# A nanobody against an Algoriphagus PRC-barrel protein

The starting design is a 126-residue nanobody that sits across a loop region and a helical surface of a PRC-barrel domain-containing protein from Algoriphagus. All structures and binding effects here are computed, not measured, and may be mistaken.

Target sequence: MNTDYHFPISSSTTCHCTIKTARDEKVGKIKDLMIDTETGEVVYAVLAIDEGFLNMGTKLLALPWQAFHFHTQQHDVIIVNVDKEKLEKAPGFDEDNWPSGPQHEFIDDIHTYYGFERRLIKA

Starting nanobody: DVQLVESGGGLVQAGGSLRLSCAASGFTFSNSVMYWGRQAPGKGREWVSGILSDGDFAAYASSVKGRFTISRDNAKNTLYLQMNNLKPEDTALYYCVKAFKEWYYFRGISEKTAYWGQGTQVTVSS

Predicted starting complex, target first:
Amino acid sequence: MNTDYHFPISSSTTCHCTIKTARDEKVGKIKDLMIDTETGEVVYAVLAIDEGFLNMGTKLLALPWQAFHFHTQQHDVIIVNVDKEKLEKAPGFDEDNWPSGPQHEFIDDIHTYYGFERRLIKA
Amino acid sequence: DVQLVESGGGLVQAGGSLRLSCAASGFTFSNSVMYWGRQAPGKGREWVSGILSDGDFAAYASSVKGRFTISRDNAKNTLYLQMNNLKPEDTALYYCVKAFKEWYYFRGISEKTAYWGQGTQVTVSS
Repeated sequence: MNTDYHFPISSSTTCHCTIKTARDEKVGKIKDLMIDTETGEVVYAVLAIDEGFLNMGTKLLALPWQAFHFHTQQHDVIIVNVDKEKLEKAPGFDEDNWPSGPQHEFIDDIHTYYGFERRLIKA
Repeated sequence: DVQLVESGGGLVQAGGSLRLSCAASGFTFSNSVMYWGRQAPGKGREWVSGILSDGDFAAYASSVKGRFTISRDNAKNTLYLQMNNLKPEDTALYYCVKAFKEWYYFRGISEKTAYWGQGTQVTVSS
């Protein structure tokens, strides 16, 4: 992924972007960004998956922010660096069963699942 | 109809081991996240462990981490819980649990969002 290309972006713009895999497969959209109230960092994003069973509820995925990279040429596209198969098998939730509380164990679980190290703030 | 039948409970001395099994039917087991829950005497039901549909990821309650191992055999539609170094506080009725939505992941379990088996009793003597 292109780590040399970064810039400020509004959360509203981020949530309107189309999310695609590195293989140009349309996944869905970011529904929300979860912000650490002490550091201001985005801890994880909530991804709403485009699937054909909306009348059975909406599947939401929590993904570490490190999984997302902005497309260098298409300003309305964000790349999620996770294979489609892994997203399809990923643990999910819906709006009625959103993670709650401090969520430390949940955040650790999703980082372990996707293979990213979580930066812990001990102070 | 979803059927979850636990077995393998019993009386065991502290420090001992037991392996629980859950025979599952009435749904596509290999597509479903599965859980173990338990209910100790005088307490509410609590989440013990969960495992994703392909078995590649599992999580545990802090009280059992390092001692219990959840696993599954999708070819046999069977969920397992290997319990090692058992303690008297592990005494409980242990339940096999399936969330209503196969892809749900919870660190908590709700009767409103899951099917529960009848349970198998584990009693750990001091």

Numbering runs sequentially along each chain, not by an antibody scheme. Edits always refer to the binder, and target residues are marked as such.

CDR3 supplies most of the interface. Binder Trp103 lies against target Thr58, Lys59, Gly92 and Phe93, and both it and binder Tyr105 form backbone hydrogen bonds with target Gly92. Binder Lys101 pairs with target Asp94, and binder Arg107 with target Glu105 and Asp109. From CDR2, binder Leu52 rests on target Pro91 and Tyr113, while binder Phe57 covers the helical surface. This design is the initial lead, and each new design is built on the current lead.

## CDR2 and the CDR3 contacts around target Gly92

The first design changes aspartate 54 to glutamate, phenylalanine 57 to tyrosine and lysine 101 to asparagine. Asp54 grazes target Lys89, Phe57 rests on target Asp109, Thr112 and Tyr113, and Lys101 forms the salt bridge to target Asp94. Predicted binding trails far behind that of the current lead. No reliable pose emerges. Losing the positive charge opposite target Asp94 is a plausible cause, though the edits are not separated.

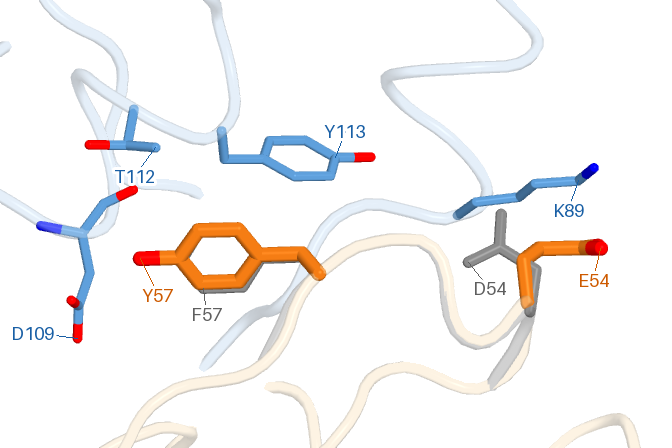
Phenylalanine 57 to tyrosine and aspartate 54 to glutamate, laid onto the earlier pose near target Lys89, Asp109, Thr112 and Tyr113, with old side chains gray, new ones orange and target residues blue. Dashes in these pictures mark polar contacts in a single prediction; a bond that most other predictions lack is treated as absent in the text.

The next design changes alanine 59 to lysine, tryptophan 103 to valine, phenylalanine 106 to threonine and arginine 107 to asparagine. Ala59 and Phe106 only brush target Asp109 and Asn97, respectively, while Trp103 and Arg107 make the contacts described above. With these edits in place, predicted binding falls sharply. The binder cannot be placed with confidence. Valine has little of tryptophan's flat surface and asparagine cannot form salt bridges, so either loss could contribute.

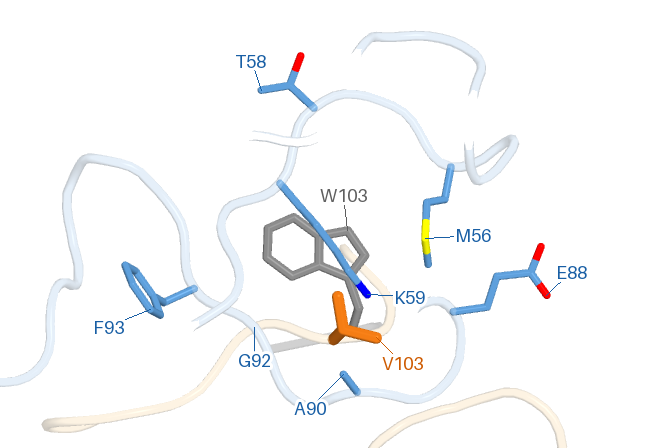
Tryptophan 103 to valine, with target Met56, Thr58, Lys59, Gly92 and Phe93.

Another design changes tyrosine 105 to phenylalanine and glycine 108 to leucine. Tyr105 contacts target Pro91 and Phe106 and hydrogen bonds to target Asp109, while Gly108 has no lasting contact. With both in place, the binder appears in the prediction to outbind the current lead, and the edits are kept. Phe105 gives up the bond to target Asp109 but retains target Pro91 and the backbone bond to target Gly92. Leu108 reaches target Phe93 and Pro99. Covering that nonpolar patch is a likely benefit, although neither edit is tried alone.

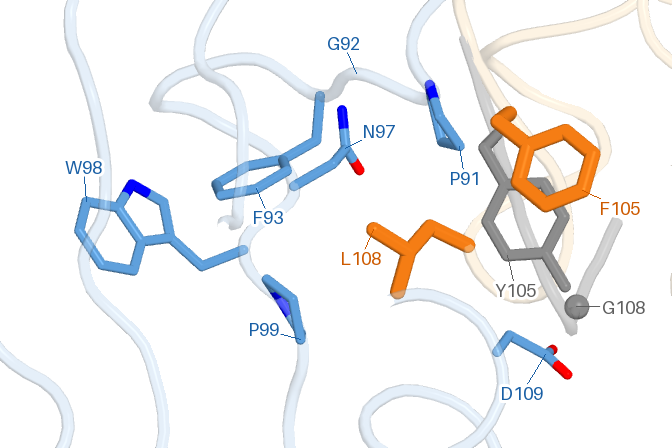
Tyrosine 105 to phenylalanine and glycine 108 to leucine, with target Pro91, Gly92, Phe93, Pro99 and Asp109.

## Around target Pro91 and the helical surface

A single edit takes phenylalanine 106 to glycine. In the current lead, this phenylalanine makes only glancing contact with target Asp109. With glycine, predicted binding weakens greatly, and the edit is dropped. The model finds no dependable pose. So faint a contact hardly explains the loss, but glycine's backbone freedom may loosen the loop between binder Phe105 and Arg107.

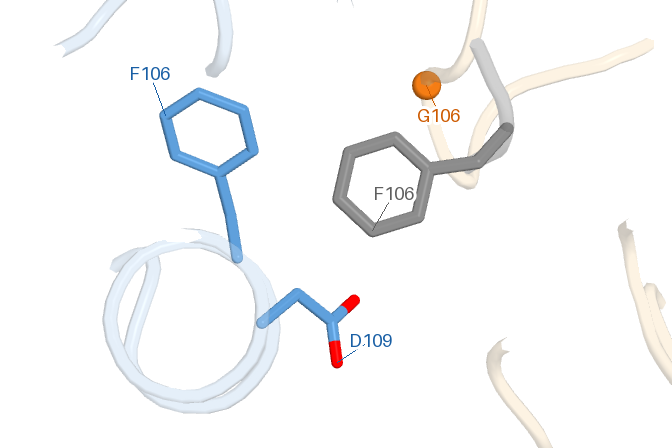
Phenylalanine 106 to glycine in the binder, with target Phe106 and Asp109.

The following design changes leucine 52 to isoleucine, alanine 59 to valine and phenylalanine 106 to proline. Leu52 now leans on target Tyr113, and the other two just reach target Asp109. For this variant, predicted affinity improves, making it the current lead. Ile52 and Pro106 both settle against target Pro91, and Val59 against target Asp109, while binder Ser62 loses its hydrogen bonds to target Glu105. Closer packing may contribute. Proline also restricts the backbone, which fits the idea that position 106 helps shape the loop.

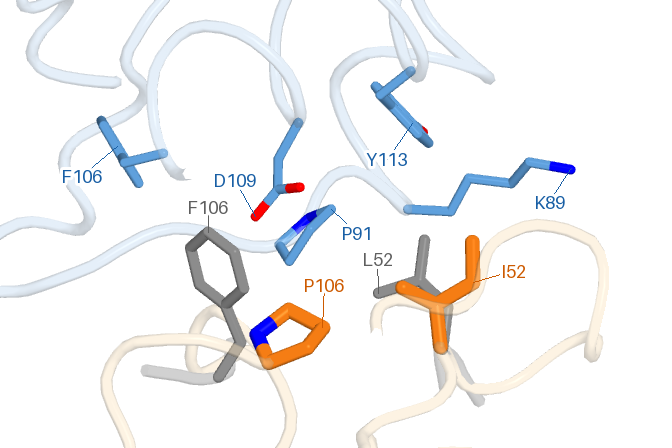
Leucine 52 to isoleucine and phenylalanine 106 to proline, with target Pro91, Asp109 and Tyr113.

Phenylalanine 57 to tyrosine is then tried alone, where the ring lies on target Asp109, Thr112 and Tyr113. Predicted binding resembles that of the current lead, so phenylalanine stays. Tyr57 still covers target Thr112 and Tyr113 and hydrogen bonds to the backbone of target Asp109. The new bond may only repay the cost of taking the hydroxyl out of water.

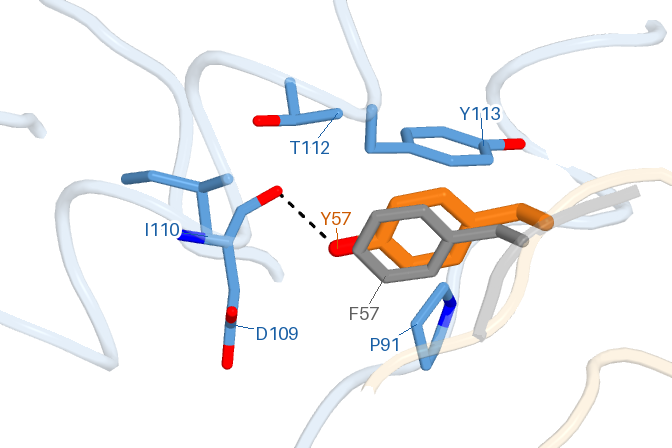
Phenylalanine 57 to tyrosine, with target Asp109, Thr112 and Tyr113.

The next design changes isoleucine 52 to serine, aspartate 54 to glycine, valine 59 to isoleucine and arginine 107 to glutamate. Ile52 touches target Pro91, Val59 touches target Asp109, and Asp54 here forms a salt bridge with target Lys89. Arg107 bridges target Glu105 and Asp109. With these edits in place, computed binding falls steeply. No trustworthy pose remains. Repulsion between the new glutamate and the target's acids is the obvious suspect, but the CDR2 edits may share the cost.

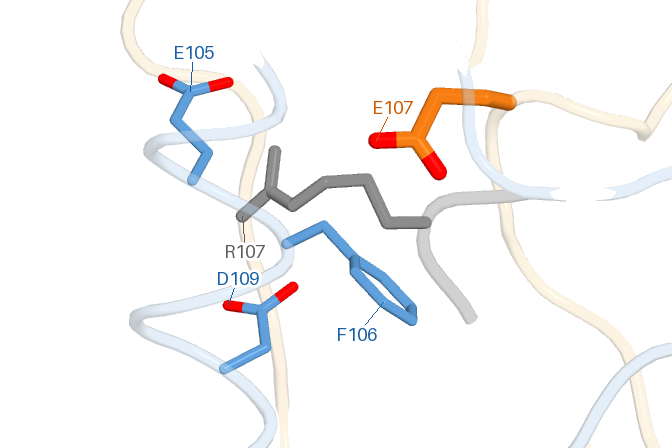
Arginine 107 to glutamate, laid onto the earlier pose beside target Glu105, Phe106 and Asp109.

## The aromatic contacts of CDR3 and CDR2

One design changes only tyrosine 104 to glutamine. The tyrosine lies against target Phe93 and hydrogen bonds to target Asn97. With glutamine in place, the binder is predicted to outbind the current lead and replaces it. Gln104 merely skims target Pro91, Gly92, Phe93 and Asn97, and binder Asp54 loses its salt bridge to target Lys89. The contacts do not explain the gain.

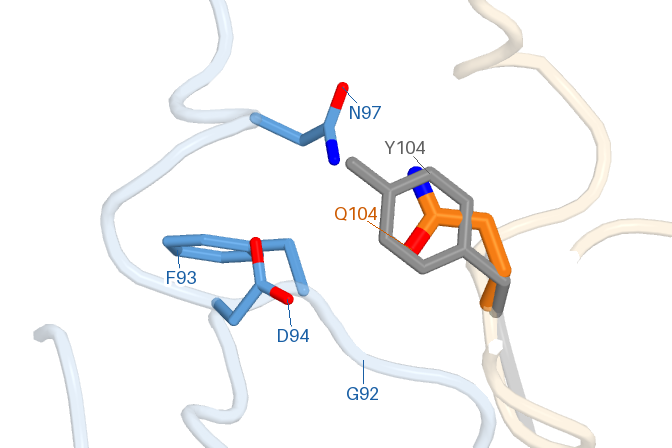
Tyrosine 104 to glutamine, with target Gly92, Phe93, Asp94 and Asn97.

Isoleucine 52 to alanine is next paired with phenylalanine 105 to histidine. Ile52 rests on target Pro91, and Phe105 now nestles among target Pro91, Phe106, Asp109 and Ile110. With these edits, modelled binding weakens markedly. Ala52 makes no stable contact, His105 keeps the backbone bond but loses target Ile110, and binder Phe57 leaves target Thr112. Both replacements are smaller and less hydrophobic, so they probably fill this largely nonpolar site less well.

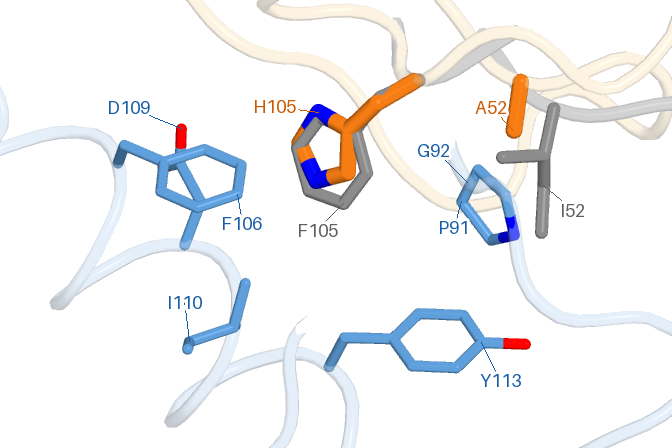
Phenylalanine 105 to histidine and isoleucine 52 to alanine, with target Pro91, Gly92, Phe106, Asp109 and Ile110.

Another design changes aspartate 54 to serine, phenylalanine 57 to leucine and leucine 108 to proline. Asp54 grazes target Lys89, Phe57 holds its helical patch, and Leu108 covers target Phe93, Pro99 and Phe106. For this variant, predicted affinity declines heavily. Ser54 changes little, Leu57 loses target Asp109, and Pro108 falls out of contact. Binder Ile109 takes over target Phe93 and Pro99, and binder Ile52 gains target Tyr113, but Phe105 loses its backbone bond to target Gly92. This suggests a distorted CDR3, possibly from the added proline.

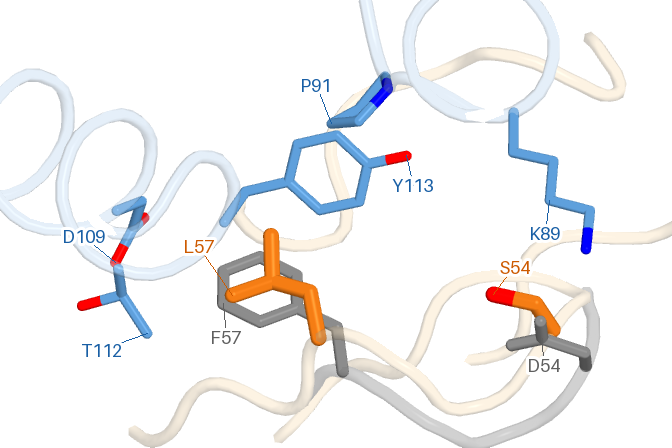
Phenylalanine 57 to leucine and aspartate 54 to serine, with target Lys89, Asp109, Thr112 and Tyr113.

The following design changes phenylalanine 57 to tyrosine, valine 59 to threonine, glutamine 104 to methionine and phenylalanine 105 to leucine. Phe57, Val59 and Phe105 all touch target Asp109, while Gln104 skims the target loop. Predicted binding trails that of the current lead by a wide margin. Tyr57 and Thr59 hydrogen bond to target Asp109, Met104 meets target Phe93, and binder Ile109 reaches target Asn97. However, Leu105 loses target Asp109 and Ile110, and binder Leu108 leaves target Phe93 and Pro99. Tyr57 was neutral earlier, so the other edits are likelier causes, perhaps through disturbed CDR3 packing.

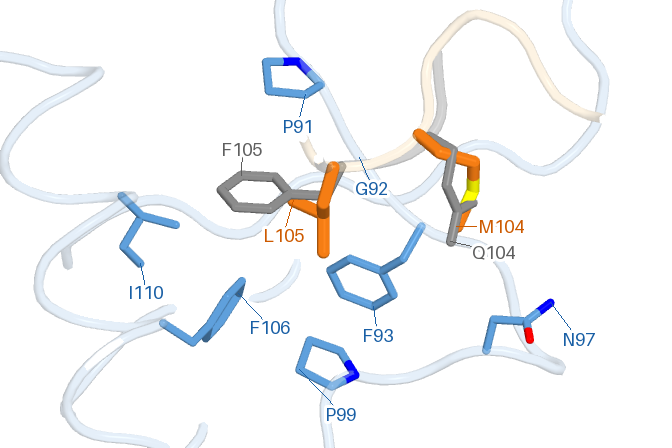
Phenylalanine 105 to leucine and glutamine 104 to methionine, with target Pro91, Gly92, Phe93, Phe106 and Ile110.

## The acidic residues and neighbouring patches

One design changes aspartate 54 to glutamate and arginine 107 to histidine. Asp54 lightly touches target Lys89, and Arg107 lies on target Phe106 while pairing with target Glu105 and Asp109. With these edits in place, predicted binding falls a long way. Glu54 presses on target Lys89, and His107 keeps arginine's neighbours but trades the salt bridges for a hydrogen bond to target Asp109. Binder Ser62 and Leu108 gain hydrogen bonds, while binder Phe105 and Pro106 lose some packing. Histidine is mostly uncharged at neutral pH, so the missing charge is the likeliest explanation.

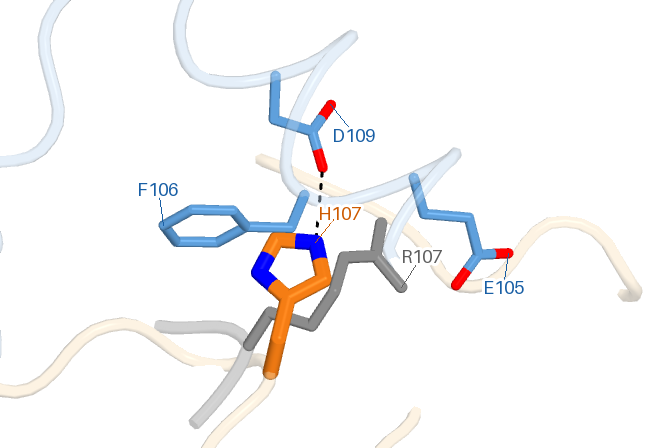
Arginine 107 to histidine, with target Glu105, Phe106 and Asp109.

The next design changes phenylalanine 57 to isoleucine, valine 59 to serine and glutamine 104 to isoleucine. Phe57 spans target Asp109, Thr112 and Tyr113, Val59 abuts target Asp109, and Gln104 has only light contacts. With these in place, the binder is predicted to underperform the current lead badly. Ile57 retains only target Tyr113, which binder Ile52 also reaches. Ser59 hydrogen bonds to target Asp109, and Ile104 stays peripheral. The reduced cover of the helical surface probably outweighs the new bond.

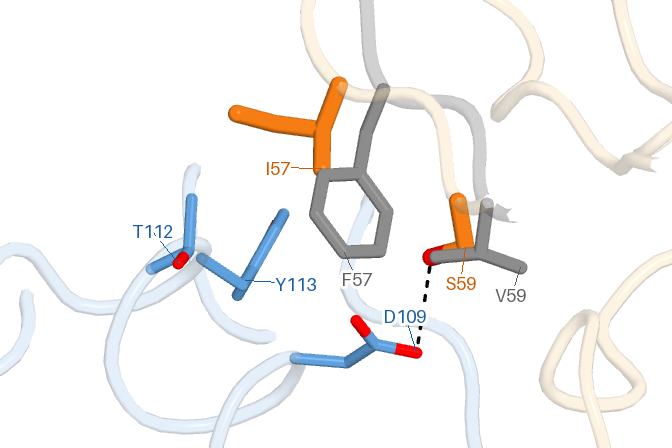
Phenylalanine 57 to isoleucine and valine 59 to serine, with target Asp109, Thr112 and Tyr113.

A CDR3 design changes lysine 101 to arginine, isoleucine 109 to leucine, serine 110 to asparagine and threonine 113 to aspartate. Lys101 now only brushes target Thr58 and Asp94, Ser110 and Thr113 graze target Asn97, and Ile109 has no persistent contact. With these edits, predicted binding improves, and the design becomes the current lead. Arg101 restores the salt bridge to target Asp94, and Asn110 hydrogen bonds to target Asn97. Binder Leu109 and Asp113 gain no contacts, so the longer reach of Arg101 and Asn110 is the likely source.

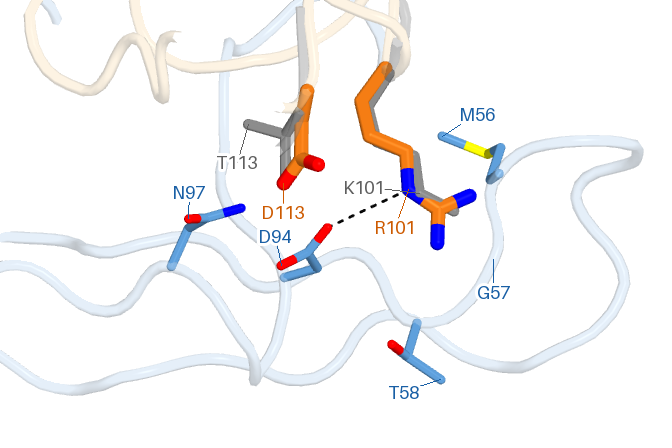
Lysine 101 to arginine and threonine 113 to aspartate, with target Thr58, Asp94 and Asn97.

Another design changes isoleucine 52 to leucine, phenylalanine 57 to methionine, phenylalanine 105 to asparagine and leucine 108 to isoleucine. The old residues cover target Pro91, the helical surface and the patch at target Phe93 and Pro99. For this variant, computed affinity declines sharply. Leu52 adds target Tyr113, Ile108 adds target Asn97, and binder Asp113 hydrogen bonds to that asparagine. But Met57 keeps only target Tyr113, Asn105 loses target Asp109 and Ile110, and binder Val59 leaves target Asp109. Removing both rings probably leaves the helical surface poorly covered.

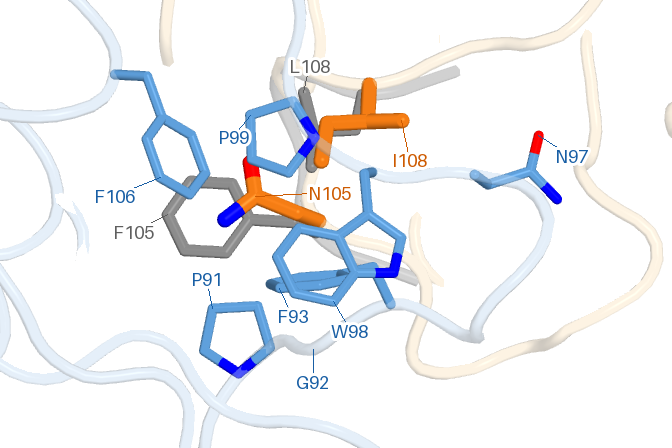
Phenylalanine 105 to asparagine and leucine 108 to isoleucine, with target Pro91, Gly92, Phe93, Pro99 and Phe106.

## What the target wants

The best design is the lead that introduced Arg101, Leu109, Asn110 and Asp113. It also carries Ile52, Val59, Gln104, Phe105, Pro106 and Leu108. It is predicted to bind far better than the start, with a confidently modelled interface.

Final nanobody: DVQLVESGGGLVQAGGSLRLSCAASGFTFSNSVMYWGRQAPGKGREWVSGIISDGDFAVYASSVKGRFTISRDNAKNTLYLQMNNLKPEDTALYYCVKAFREWQFPRLLNEKDAYWGQGTQVTVSS

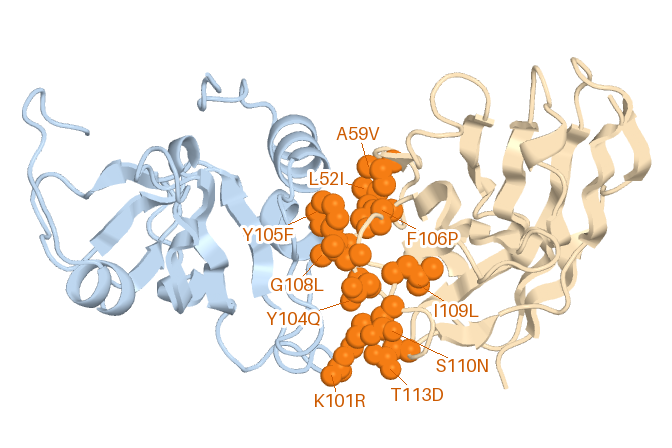
The final complex, with the target pale blue, the binder pale orange and side chains that differ from the start as orange spheres.

The predictions favor a nonpolar centre with positive charges beside it. Binder Trp103 and Phe105 hold target Gly92 through backbone bonds, with Phe105 reaching target Phe106 and Ile110. An aromatic ring at binder position 57, phenylalanine or tyrosine, suits target Asp109, Thr112 and Tyr113. Binder Ile52 and Pro106 cover target Pro91, Val59 meets target Asp109, and Leu108 covers target Phe93 and Pro99. Arginine suits both binder position 107, opposite target Glu105 and Asp109, and position 101, opposite target Asp94. At the edge, the predictions favor binder Gln104 over tyrosine, and the best design uses Asn110 to bond with target Asn97.

They disfavor glycine at binder position 106 and designs that remove the ring at 57, 103 or 105, remove the positive charge at 101 or 107, shrink position 52 or put proline at 108. Apart from the glycine, those warnings come from combined edits, so individual costs are uncertain. In these designs, extra hydrogen bonds do not make up for lost packing or charge pairing.